Our target was a sucrose phosphatase-like domain-containing protein from a marine sediment metagenome.

Target sequence: MILSFDLDGVIADTDNGLLNLLHQAARTSGNIGAMHYLQQYYARRRILLDPRGLAGPSDEVHIVTGRVPSAFEVTRAWVKNWLGPAALENLHLVSDANVERFFEEGLTEKAAKELGLRKLRVLQYIKSQVHFDNNPIIVAYLRKEGMTAVLVGGGLL

Starting binder: MITEAEKRELARLMREAKNDAEQQRAYRYALRLFRKYPGEVDEILRILKDNHDPEKQVEWRRATRARALGLPQ

Co-folded model of the target and the binder:
């Protein structure tokens, strides 16, 4: 079976509320120190759910994340460290500078709707049969578009 | 068709999970049902939704961290 997972609040123990505040602080301060704290926050996340514990031997596992461009390198490093280098082949970073700006401006619903569309395109391309996500706006959108999306955790925007 | 016993077991696993490992067991069972019953996706999703309690997950994680740090719960 082809499985897909959001990263933050599903695989990683990310507090999305805190993450949003850190992004807003980094933007308003123009402060290298605030950007440094944000990078450390991403780097120090613990694993909540290891997809390899859910997947059978013939299952294909994908990670589909809305993490913003400033987090791409730390995310690749984190995924490689916790899930191994093979997981990087199925890591889909769907965000861009426009989505990052939405988060920095506190436009979290607008960011979630844009990420829902981008995640849908990836899920259709990989032919995901079950997707796990902690964003209720994204889950509702994916279900409306015919995807099997499971809401996990309490990761509200 | 998904059996009543299978519906009850999935609901039980979701409601009774007390930590992340038990929650993962519930999702593993759900994946077995998705695999076994590809025509019943909406029913499986409904059972997951009806028995999902994100506030309980926040509570057990908060309690675990508070105890490790020696804070009141």

Every structure and binding effect here was predicted by computer, not measured.

## Design 1: R35W

We began with R35W, in the binder's second helix, where arginine lay against target M1 and formed a salt bridge with target D59. The substitution was predicted to be severely damaging, so the starting binder remained the parent. The variant could not be placed reliably on the target, perhaps because a bulky, neutral ring cannot replace that charge pair.

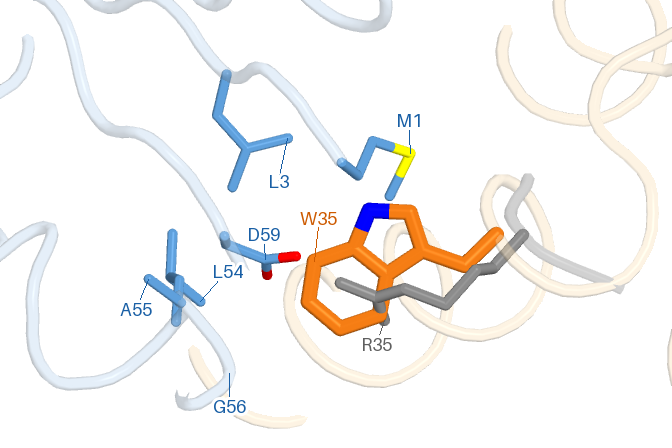
R35W laid onto the parent's pose, with the old side chain gray, the new one orange, and target residues, including M1 and D59, blue. The close-ups each come from a single predicted structure, whose polar contacts are dashed; the discussion ignores those that don't recur across predictions.

## Design 2: V41A

In helix 3, V41A trimmed a valine that rested on target T148. This design outperformed the parent in silico and replaced it. Alanine only grazed T148, so the contacts did not explain the gain.

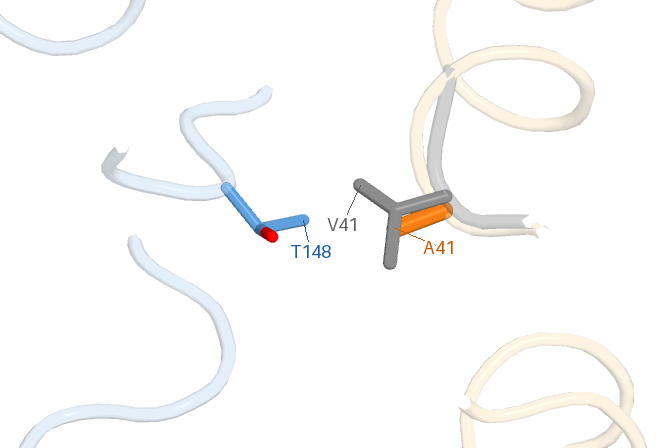
V41A beside target T148.

## Design 3: Y27I

Back in helix 2, Y27I removed a ring that covered target F132, V150 and V152. It was expected to hurt and was dropped. Isoleucine kept F132 and V152 but missed V150, suggesting that this hydrophobic patch suited a broader side chain.

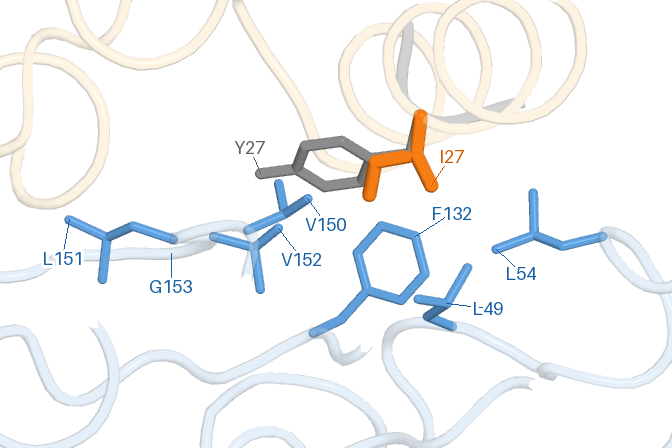
Y27I with target F132, V150 and V152.

## Design 4: Q57I

Q57I took us to helix 4, where glutamine touched target G153 and hydrogen-bonded to its backbone. The substitution was predicted to be highly advantageous, giving us a new parent. Isoleucine lost the hydrogen bond but lay across target G153 and G154. Glycines leave their backbone accessible, and nonpolar packing there may have been worth more than the bond.

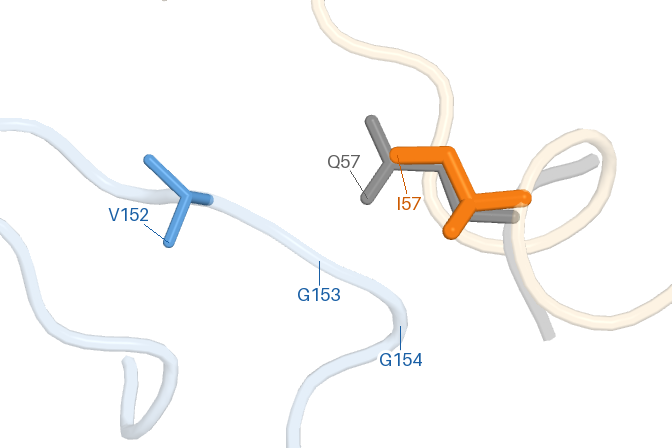
Q57I near target G153 and G154.

## Design 5: T64R

Further along that helix, T64R replaced a threonine with no lasting target contact. It was predicted to be tolerated, without benefit, and the parent stayed. Arginine formed a salt bridge with target D13 and a hydrogen bond to the backbone of target I47, but repulsion from nearby target R46 may have cancelled those gains.

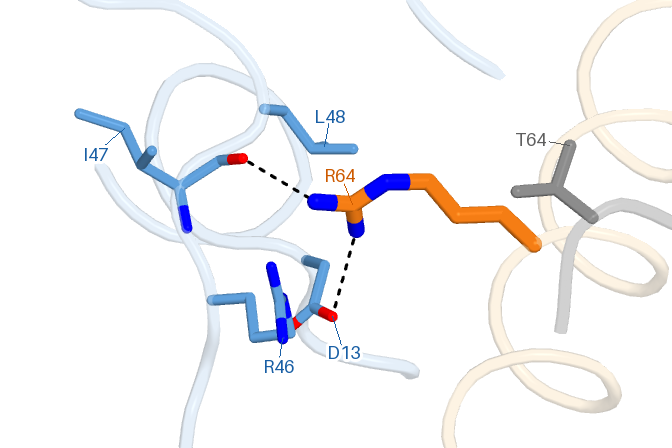
T64R among target D13, R46 and I47.

## Design 6: Y27L+H52G+R65L

Next came Y27L+H52G+R65L. In the parent, Y27 touched target L54, F132 and V152. The binder's loop residue H52 lay along target L151 to G153, hydrogen-bonding to the G153 backbone, while binder R65 just brushed target D13.

The design underperformed badly in silico and was set aside. Binder L27 retained only target F132, and neither G52 nor L65 held a contact. Losing both rings was the likely cost, though the effects could not be separated.

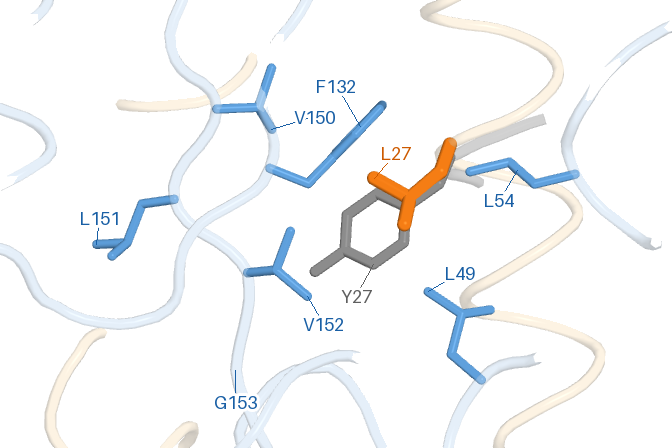
Y27L with target L54, F132 and V152.

## Design 7: Y27F+P54G+I57V

Y27F+P54G+I57V changed that same tyrosine and two residues in helix 4: P54, which touched target G154, and I57, which touched target G153 and G154. Together they were expected to help, and all three were carried forward.

Phenylalanine covered target F132, V150 and V152, glycine skimmed target G153 to G155, and valine kept G153. Elsewhere, binder Q23 gained a hydrogen bond to the backbone of target V152, and binder R61 gained one to target N134. A fully nonpolar ring may have suited the patch, but no single substitution could be credited.

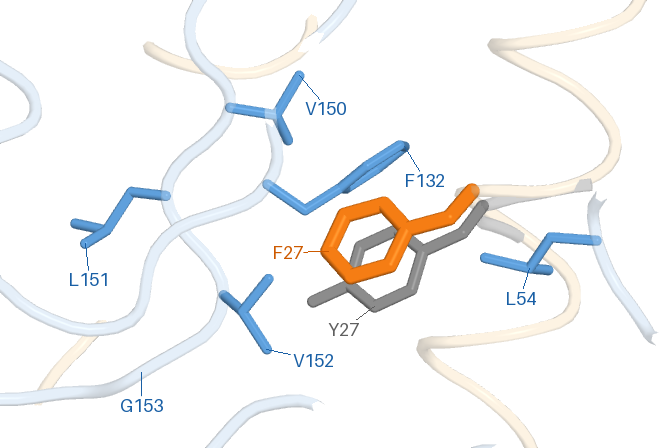
Y27F with target F132, V150 and V152.

## Design 8: F27L

F27L then exchanged the new ring, seated on target F132, V150 and V152, for leucine. Predicted to be damaging, it was not kept. Like isoleucine earlier, leucine missed V150, again suggesting that the reach of an aromatic ring mattered beyond hydrophobicity alone.

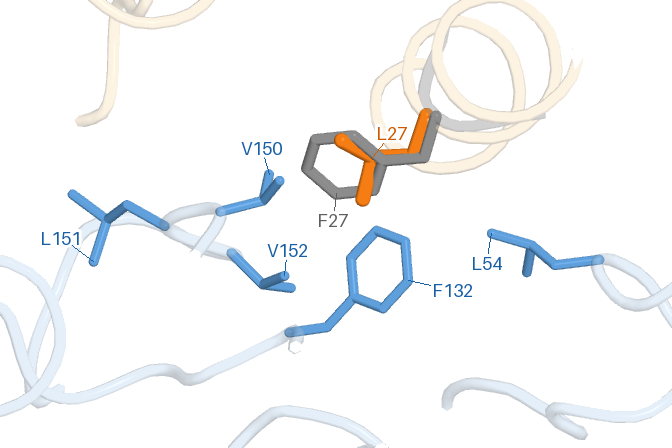
F27L near target F132, V150 and V152.

## Design 9: L45E

L45E put a charge into helix 3, where leucine leaned on target T148. In silico it came out about level with the parent, which we retained. Glutamate touched target R143 and T148 and hydrogen-bonded to the backbone of target A149. The cost of stripping water from its charge may have offset those contacts.

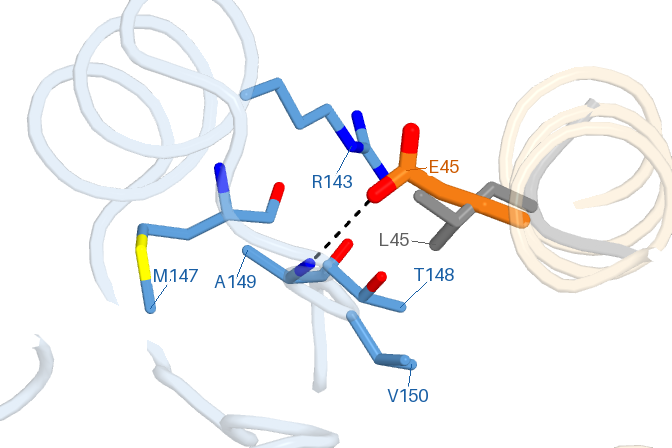
L45E with target R143, T148 and A149.

## Design 10: V58I

V58I enlarged a helix 4 valine that sat against target G154. It was expected neither to help nor to hurt, so valine stayed. Isoleucine met the same glycine, and its extra carbon apparently added little.

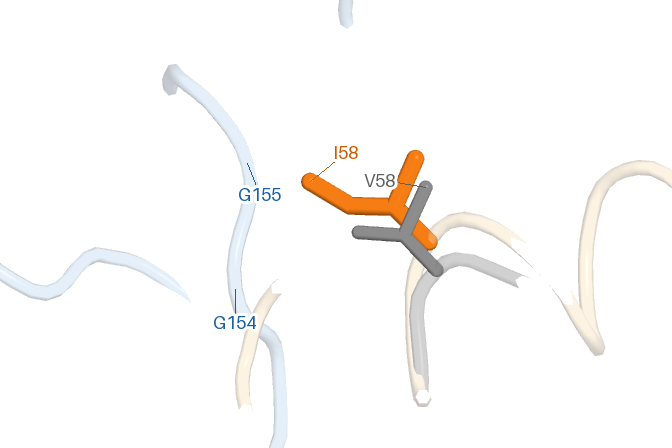
V58I beside target G154 and G155.

## Design 11: F34L+V57W+V58T

F34L+V57W+V58T involved two helices. Binder F34, in helix 2, covered target V130, T148 and V150, while the two valines touched target G153 and G154, respectively. The combination was predicted to be very damaging and went no further.

Leucine left that patch for target M1. Tryptophan touched both glycines, and threonine hydrogen-bonded to the G154 backbone. Lost phenylalanine packing was a plausible cause, although added bulk or polarity in helix 4 could have contributed.

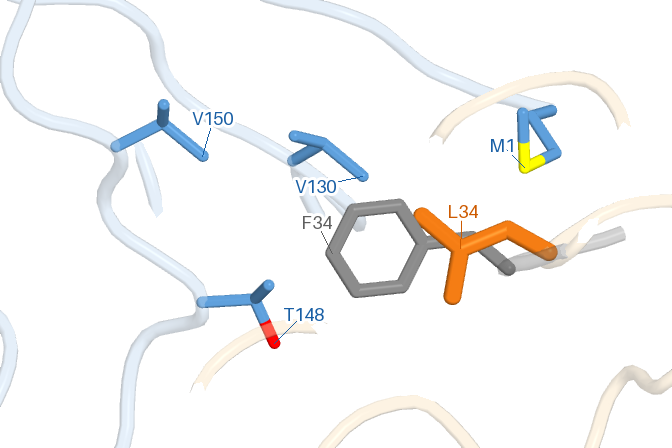
F34L with target M1, V130, T148 and V150.

## Design 12: L31F+F34M+R35W

L31F+F34M+R35W ran along one face of helix 2. Binder L31 nestled among target L3, L54, V130 and F132; binder F34 covered target V130, T148 and V150; and binder R35 met target M1 and D59.

This design greatly underperformed in silico, leaving the parent in place. No dependable bound arrangement emerged. R35W alone had done the same earlier and may have sufficed, so we learned little about the other two substitutions.

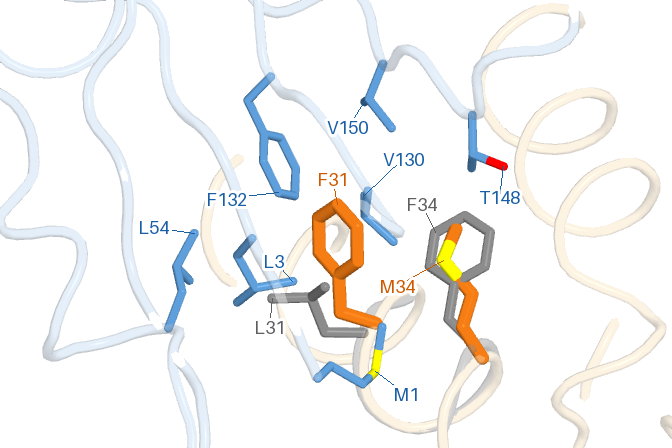
L31F+F34M laid onto the parent's pose, near target L3, V130, F132 and V150.

## Design 13: L31N+R35K+L48F

L31N+R35K+L48F altered the same nestled leucine, the arginine paired with target D59, and binder L48, which touched target V150 from helix 3. The trio was expected to hurt severely and was discarded. Its placement on the target was too uncertain to read contacts from. Lysine preserved the charge, so polar asparagine in a hydrophobic site was a natural suspect, but any of the three could have mattered.

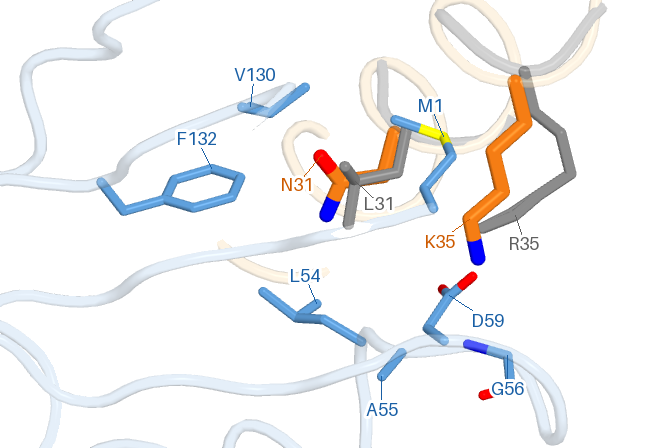
L31N+R35K laid onto the parent's pose, near target L54, D59, V130 and F132.

## Design 14: K49T

K49T removed a helix 3 lysine that sat close to another positive charge, target R143. The predicted effect was about neutral, and the parent stood. Threonine hydrogen-bonded to R143, but other contacts shifted, and binder R61 lost its bond to target N134. Gains and losses may have balanced.

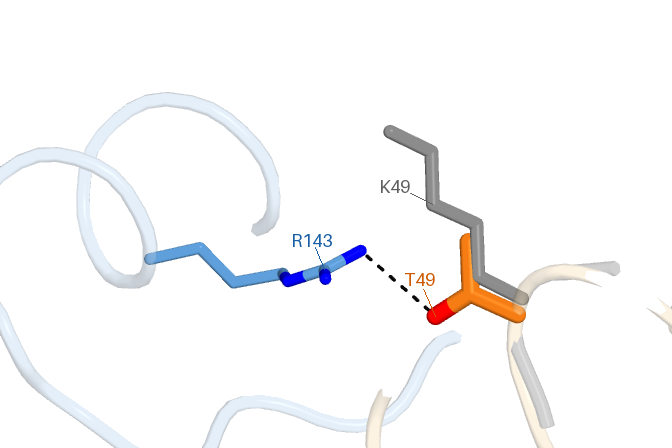
K49T beside target R143.

## Design 15: A21R+Q23L+V57E

Then we had A21R+Q23L+V57E. In helix 2, binder A21 had no stable contact and Q23 hydrogen-bonded to the backbone of target V152; in helix 4, V57 rested on target G153. In silico, the design underperformed by a wide margin and was not adopted.

Neither the new arginine nor the leucine engaged the target, while glutamate touched G153 and hydrogen-bonded to its backbone. The lost glutamine bond, a charge pressed against the glycine loop, or both may have been responsible.

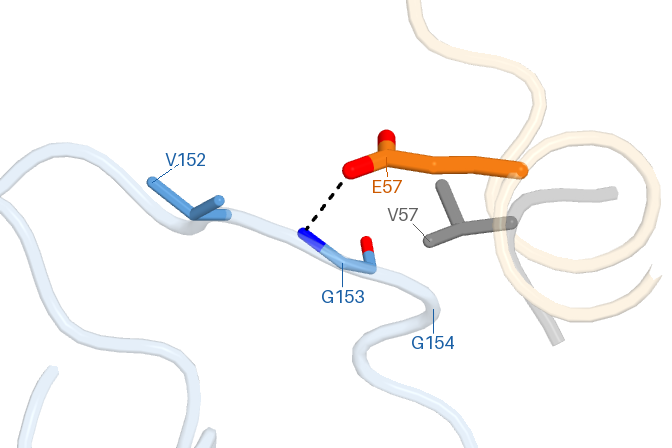
V57E with target V152, G153 and G154.

## Design 16: H52I

H52I replaced the loop histidine that touched target L151 and V152 and hydrogen-bonded to the backbone of target G153. This was expected to hurt, so histidine stayed. Isoleucine made only glancing contact with L151. Like glycine earlier, it offered neither a ring nor a side-chain hydrogen bond, which probably explained the loss.

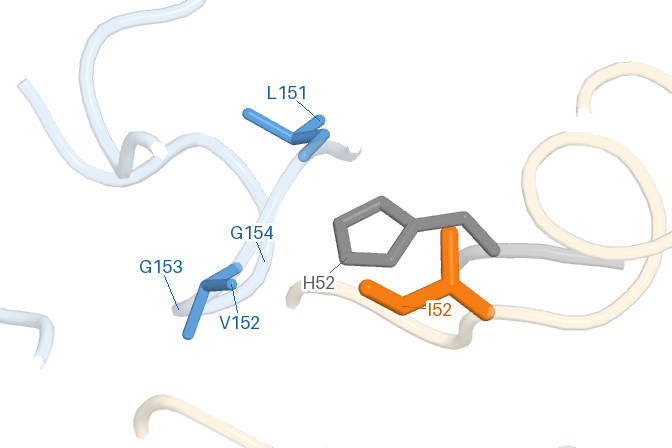
H52I near target L151, V152 and G153.

## What the predictions favored

The best overall was design 7, carrying Y27F+V41A+P54G+Q57V relative to the starting binder, which it far outperformed in silico.

Final binder: MITEAEKRELARLMREAKNDAEQQRAFRYALRLFRKYPGEADEILRILKDNHDGEKVVEWRRATRARALGLPQ

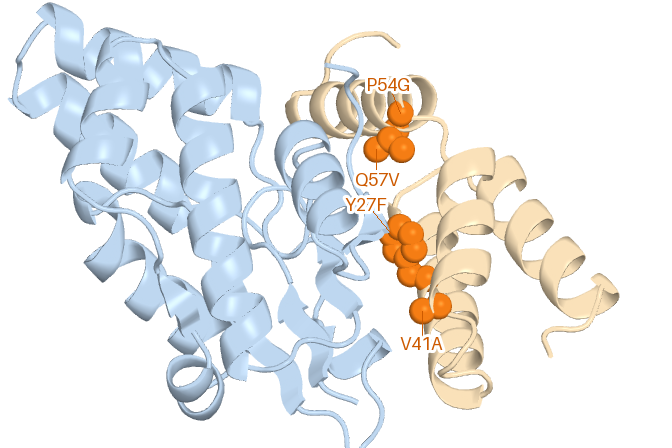
The whole final complex, with the target pale blue, the binder pale orange, and side chains that differ from the start as orange spheres.

So what did this target want? The predictions favored a hydrophobic face on binder helix 2, set against target V130, F132, V150 and V152. That meant an aromatic ring at position 27 and, on evidence from combined substitutions only, leucine at 31 and phenylalanine at 34. Alongside them, binder R35 paired with target D59.

At the target's glycine-rich loop, the predictions favored histidine at binder position 52 and a compact nonpolar residue at 57, with isoleucine tested alone and valine only in combination. In helix 3, alanine was preferred to valine at 41. New polar contacts from binder positions 45, 49 and 64 brought no clear predicted gain.

The substitutions to avoid, by these predictions, were leucine or isoleucine at 27, tryptophan at 35 and isoleucine at 52. Less certainly, they argued against a polar residue at 31 and a very bulky or charged one at 57.